# Side-chain swaps in a nanobody against a Rieske domain

The target is a Rieske domain-containing protein from the Terrabacteria group: MDHAARGAGGRTWGRGGRTRGRSGGEVNPRKGVWTDVGALADFDEGRGKLVHAGAVSAFVFRRGEAVSAVSAICSHLPCELWWDGEQSLLACPCHPVWFTPEGKPKSKYPMPSLNEVKARTTADERVEVLGT

The starting nanobody, numbered sequentially along its chain, is: QVQLVESGGGLVQAGASLRLSCAASGSALSASLYILGWYRQAPGKQRELVAAIFSVGGLTNYADSVKGRFTISRDRAKNMVYLQMNSLKPEDTAVYYCNFALFGSGEVYHSWGQGTQVTVSS

All structures and binding effects here are computed, and would need experiments to confirm them.

## The CDR2 and CDR3 loops

What does alanine in place of Glu107 do in CDR3? The starting nanobody, the initial reference, has no reliable pose from which to read contacts. This variant is a poorer predicted binder. Its pose is also uncertain, leaving the loss unexplained.

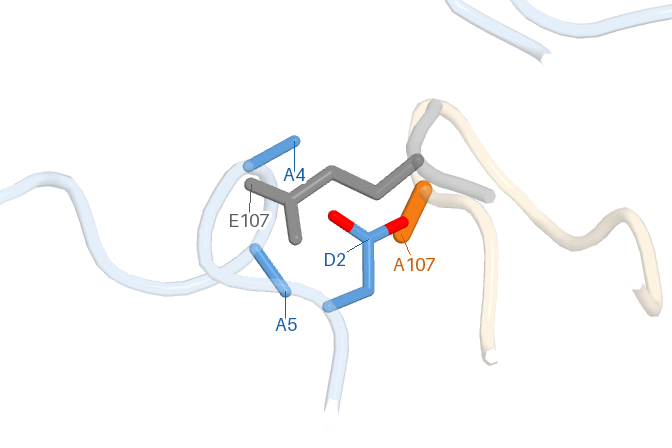
Alanine in place of Glu107 near target Asp2, Ala4 and Ala5, with the old binder overlaid on the new pose (old side chain gray, new orange, target blue). Only one of the repeated predictions is pictured each time, with dashes for its possible hydrogen bonds; a bond that most other predictions lack is treated as absent in the text.

How does CDR2 take tyrosine in place of Phe54, isoleucine in place of Val56 and isoleucine in place of Thr60? None of the originals has known contacts. The variant is predicted to bind more weakly. It remains unplaced, and no swap can be singled out.

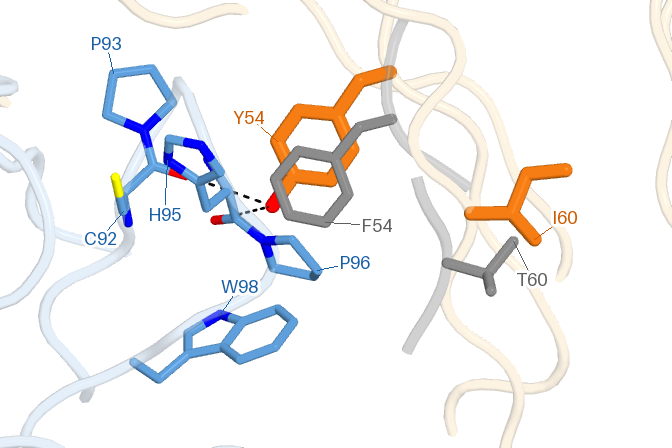
The swaps at 54 and 60, with target Cys92, Pro93, His95, Pro96 and Trp98.

What about alanine in place of Gly104, a CDR3 residue with no established partner? The result is a better predicted binder and becomes the reference. A pose emerges in which Ala104 grazes target Trp82. So faint a contact explains little, but alanine restricts the backbone and may steady the loop.

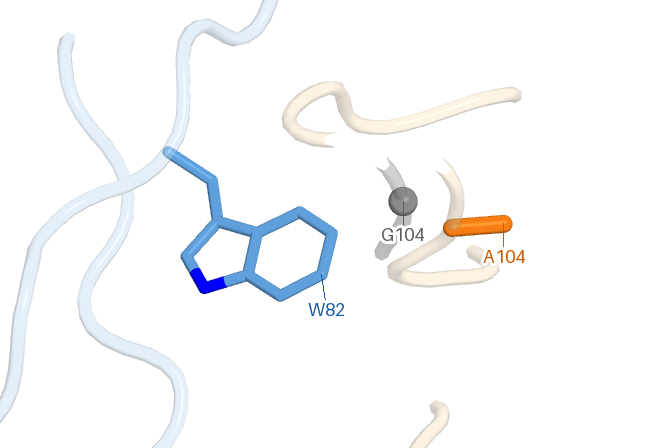
Alanine in place of Gly104, with target Trp82.

What follows from isoleucine in place of Thr60, arginine in place of Ala104 and alanine in place of Ser105? Thr60 brushes target Pro96 and Tyr109, and the other two brush Trp82. Predicted binding weakens, and the pose becomes unreliable. The long, charged arginine may fit poorly, but its effect is not isolated.

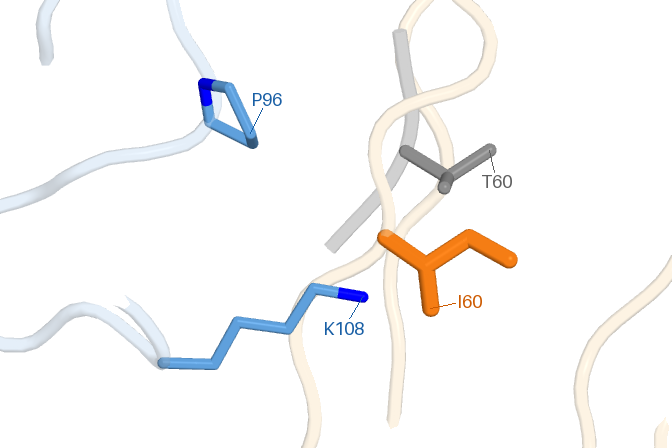
Isoleucine in place of Thr60, with target Pro96 and Lys108.

## CDR1 and the flanks of CDR3

Does isoleucine in place of Leu33 matter? This CDR1 leucine rests against target Pro93. Predicted binding is about the same, so leucine stays. Isoleucine keeps the contact, suggesting that either hydrocarbon shape suits the proline ring.

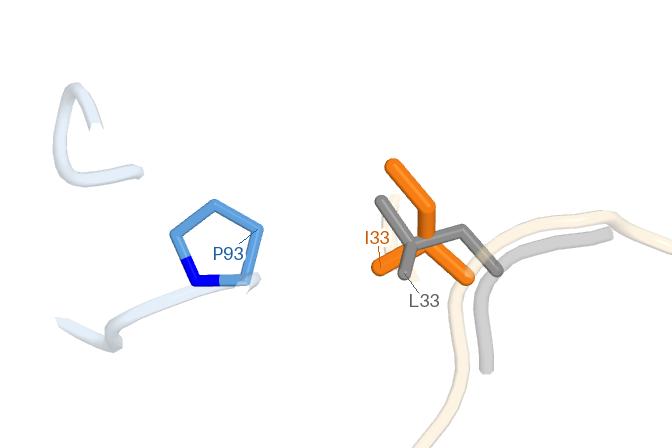
Isoleucine in place of Leu33, with target Pro93.

And threonine in place of Ile35, also in CDR1? The isoleucine lies against target Trp98. This variant is predicted to bind far more weakly, with no dependable pose. A smaller, more polar side chain probably covers the indole ring less well.

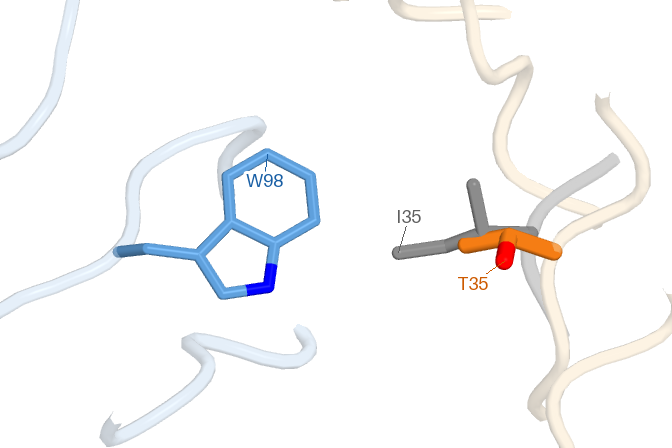
Threonine in place of Ile35, with target Trp98.

What is the effect of proline in place of His110 in CDR3? The histidine hydrogen-bonds to target Asp84 and lies against it and Glu86. The variant is a much poorer predicted binder and loses its defined pose. Proline cannot donate a hydrogen bond to these acidic residues, and may also distort the backbone.

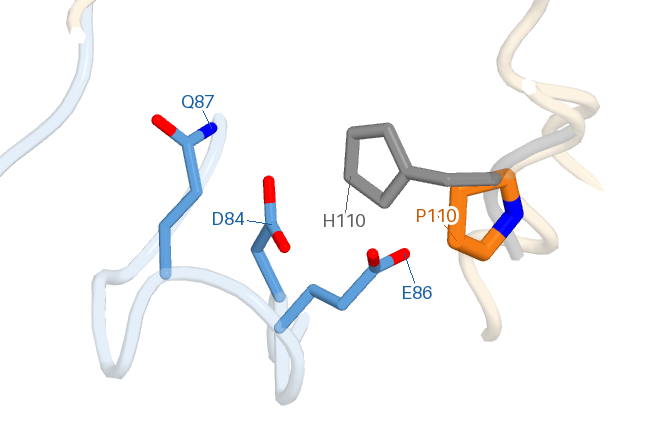
Proline in place of His110, overlaid on the earlier pose with target Asp84, Glu86 and Gln87.

How does the binder fare with serine in place of Ala31, glycine in place of Ser105 and lysine in place of its own Tyr109? Only Ser105 has a steady contact, a light one with target Trp82. The variant is predicted to bind more tightly, and all three swaps enter the reference. Gly105 still grazes Trp82, while the other two make no lasting contact. Binder Glu107 now meets target Trp83, and Leu33 leaves Pro93. The gain may be indirect, through loop shape, and cannot be assigned to one swap.

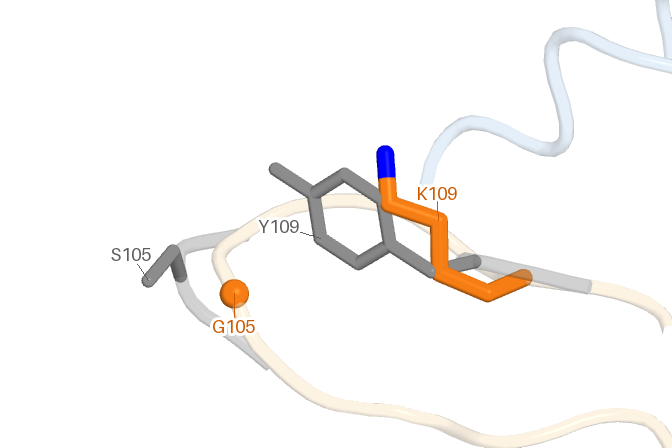
Glycine in place of Ser105 and lysine in place of Tyr109, with no target residue near enough to draw.

## Around the target's Trp82 and Pro93

What comes of tryptophan in place of Phe54, methionine in place of Gly106 and alanine in place of Val108? Phe54 covers target Pro93, Cys94 and Pro96, and Gly106 skims Trp82. Val108 makes a backbone-to-backbone hydrogen bond with Trp83 and touches Asp84. Predicted binding falls sharply, and no clear pose survives. Crowding at 54 or 106 and lost packing at 108 are all possible causes.

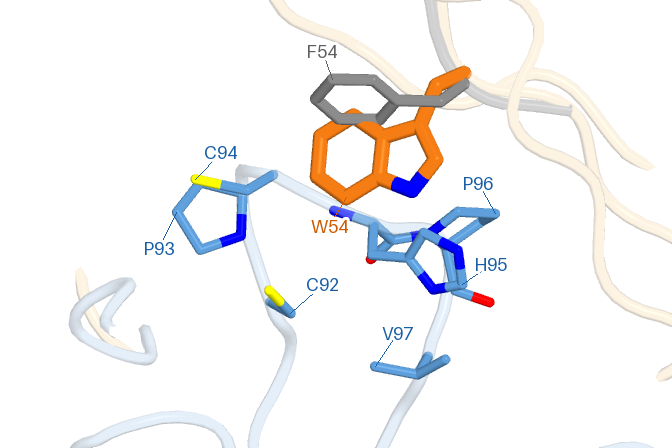
Tryptophan in place of Phe54, overlaid on the earlier pose with target Cys92 through Val97.

How do phenylalanine in place of Leu59, tyrosine in place of Phe103 and alanine in place of Gly105 combine? Leu59 in CDR2 leans on target His95. Phe103 in CDR3 nestles against Trp82, Ala91, Cys92 and Pro93, and Gly105 grazes Trp82. They make a far poorer predicted binder, without a trustworthy pose. Each adds bulk, so crowding is plausible, though its source is unknown.

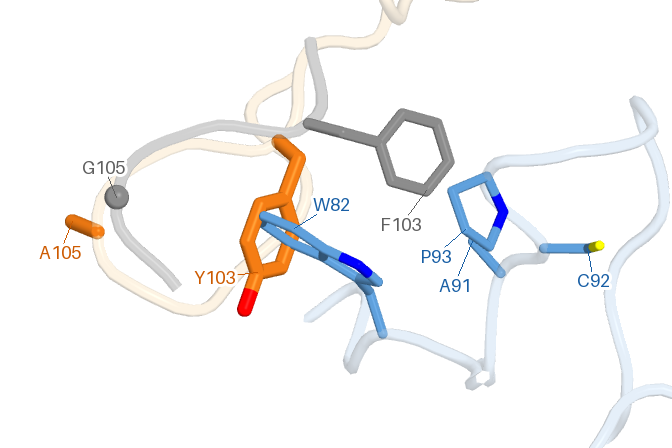
The swaps at 103 and 105, overlaid on the earlier pose with target Trp82, Ala91, Cys92 and Pro93.

What does asparagine in place of Phe103 do alone, given that ring's four partners? Predicted binding hardly changes, and phenylalanine is retained. The pose shifts, and Asn103 touches only Trp82. Binder Ile35 leaves Pro96 and Trp98, and Tyr39 loses its hydrogen bond to Gln87. New contacts may compensate: binder Leu33 reaches Trp82, Asn61 reaches Trp98, and framework Arg47 forms a salt bridge with target Glu86.

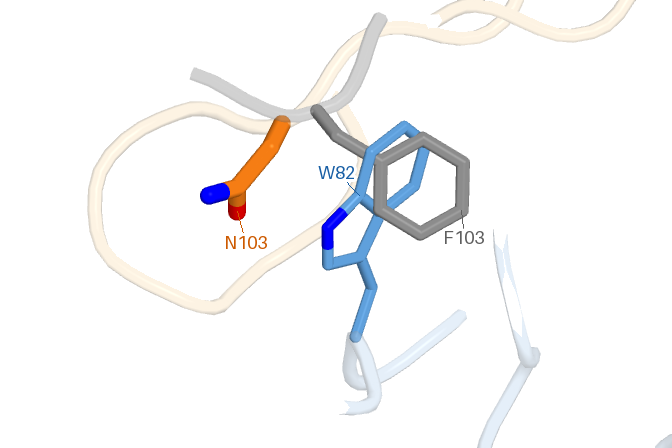
Asparagine in place of Phe103 beside target Trp82, with the old binder overlaid on the new pose.

## CDR2 and the target's Pro96 loop

How does tyrosine in place of Asn61 compare? The asparagine hydrogen-bonds to the backbone of target Pro96 and Lys108, and touches Pro96 and Ser107. The two are about equal as predicted binders, so the reference stands. Tyr61 lies against Pro96 and Trp98, which binder Ile35 gives up, and His110 leaves target Gln87. Aromatic packing may offset the lost hydrogen bonds.

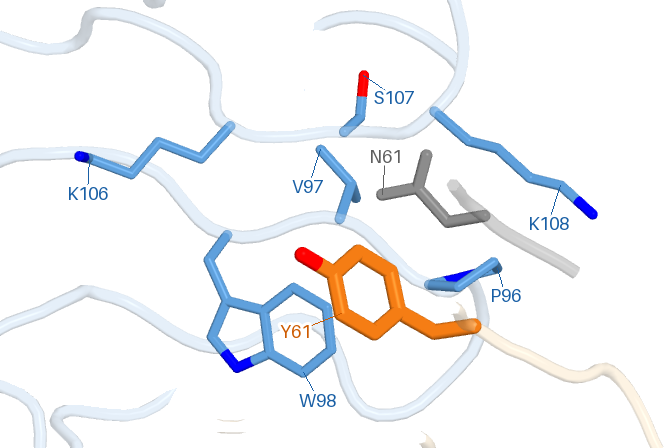
Tyrosine in place of Asn61, with target Pro96 through Trp98 and Lys106 through Lys108.

What about tyrosine in place of Thr60, methionine in place of Asn61 and glutamine in place of Glu107? Thr60 brushes target Pro96, Asn61 makes those backbone bonds, and Glu107 touches Trp83 and forms a salt bridge with the target's Arg47. This variant is predicted to bind more weakly. Tyr60 still brushes Pro96, Met61 meets Pro96 and Trp98, and Gln107 only skims Trp82 and Trp83. Binder Leu33 and Val108 gain packing, while Ile35 loses packing and Tyr39 its hydrogen bond. Removing the charge at 107 may contribute, as alanine there was also unfavorable.

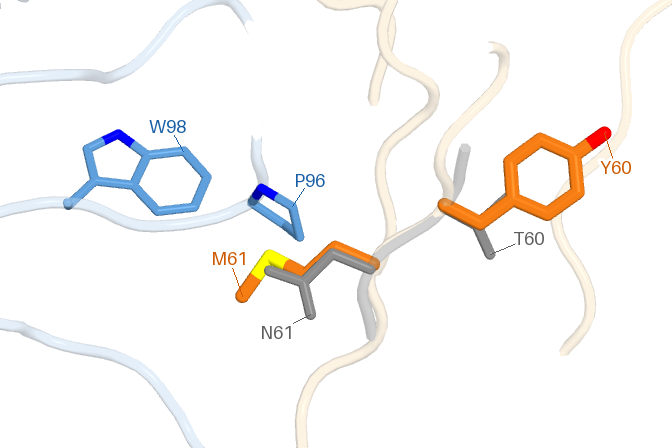
The swaps at 60 and 61 beside target Pro96 and Trp98, with the old binder overlaid on the new pose.

What happens with serine in place of Phe54, whose ring spans target Pro93, Cys94 and Pro96? A better predicted binder results, and it becomes the reference. Ser54 hydrogen-bonds to the Pro93 backbone and still touches Pro96. Binder Leu33 and Ile35 both reach Pro93, although His110 leaves Gln87. Removing the ring may let the target loop settle against CDR1.

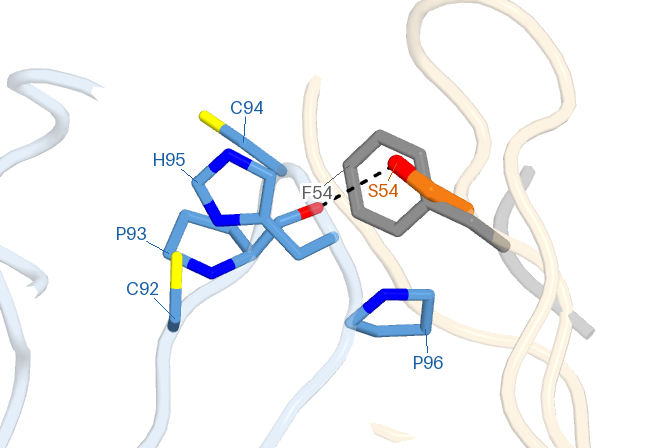
Serine in place of Phe54, with target Cys92 through Pro96.

How does leucine in place of Ser54 compare with serine's bond to Pro93 and contact with Pro96? Predicted binding stays roughly level, and serine is kept. Leu54 rests on target Cys94, and Ile35 loses Pro93. The hydrogen bond therefore seems replaceable, and shedding the aromatic ring may be what matters.

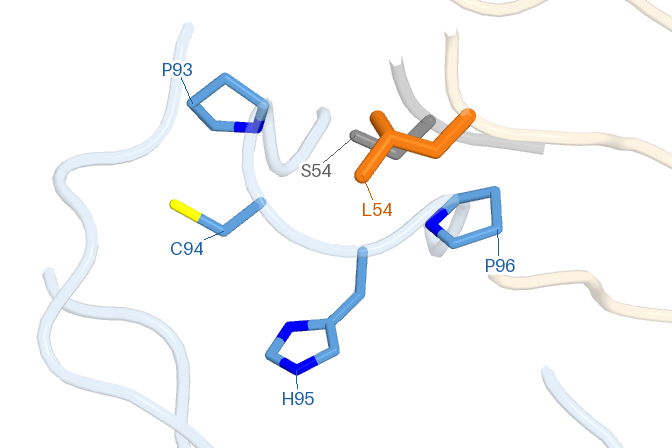
Leucine in place of Ser54, with target Pro93 through Pro96.

And tryptophan in place of Asn61? In this reference, the asparagine touches target Pro96 and hydrogen-bonds to its backbone. The variant is a poorer predicted binder and is set aside. Trp61 keeps only the packing, while binder Ile35 and Ser54 lose their contacts with Pro93. Since tyrosine was tolerated in the previous reference, the larger indole may be disturbing its neighbors.

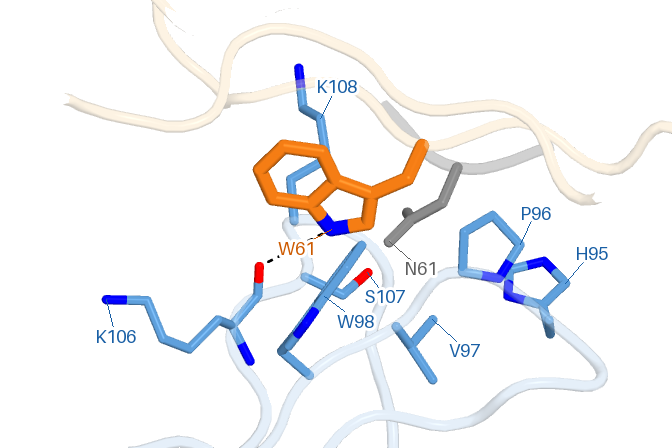
Tryptophan in place of Asn61, with target His95 through Trp98 and Lys106 through Lys108.

## The whole interface

The best design carries Ser31, Ser54, Ala104, Gly105 and Lys109. It is a far better predicted binder than the start, with a moderately confident interface: QVQLVESGGGLVQAGASLRLSCAASGSALSSSLYILGWYRQAPGKQRELVAAISSVGGLTNYADSVKGRFTISRDRAKNMVYLQMNSLKPEDTAVYYCNFALFAGGEVKHSWGQGTQVTVSS

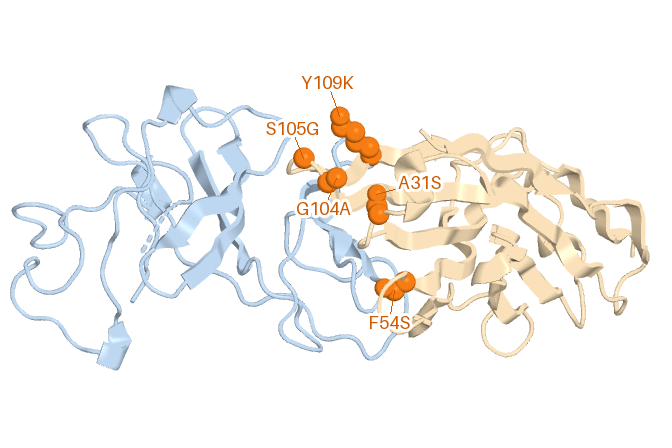
The final complex, with the target pale blue, the binder pale orange and the changed side chains as orange spheres.

The predictions favor a binder that covers the target's Pro93, Pro96 and Trp98 with aliphatic side chains: isoleucine at 35, and leucine or isoleucine at 33. Alongside, they favor serine or leucine over phenylalanine at 54, and asparagine or tyrosine over tryptophan at 61. Binder Leu49, Leu59 and Asp64 extend this surface to target Trp98, His95 and Lys108–Tyr109, though none was varied alone.

Along target Trp82 to Gln87, the predictions favor alanine at 104, glutamate at 107 and histidine at 110, with Val108 pairing its backbone with Trp83. Framework Tyr39 and Trp112 add hydrogen bonds to target Gln87 and Glu86. Phe103 links the two patches, although asparagine does about as well in a shifted pose.

The clearest swaps to avoid are threonine at 35 and proline at 110. Large side chains at 104 and 106 are also suspect, but appear only alongside other swaps.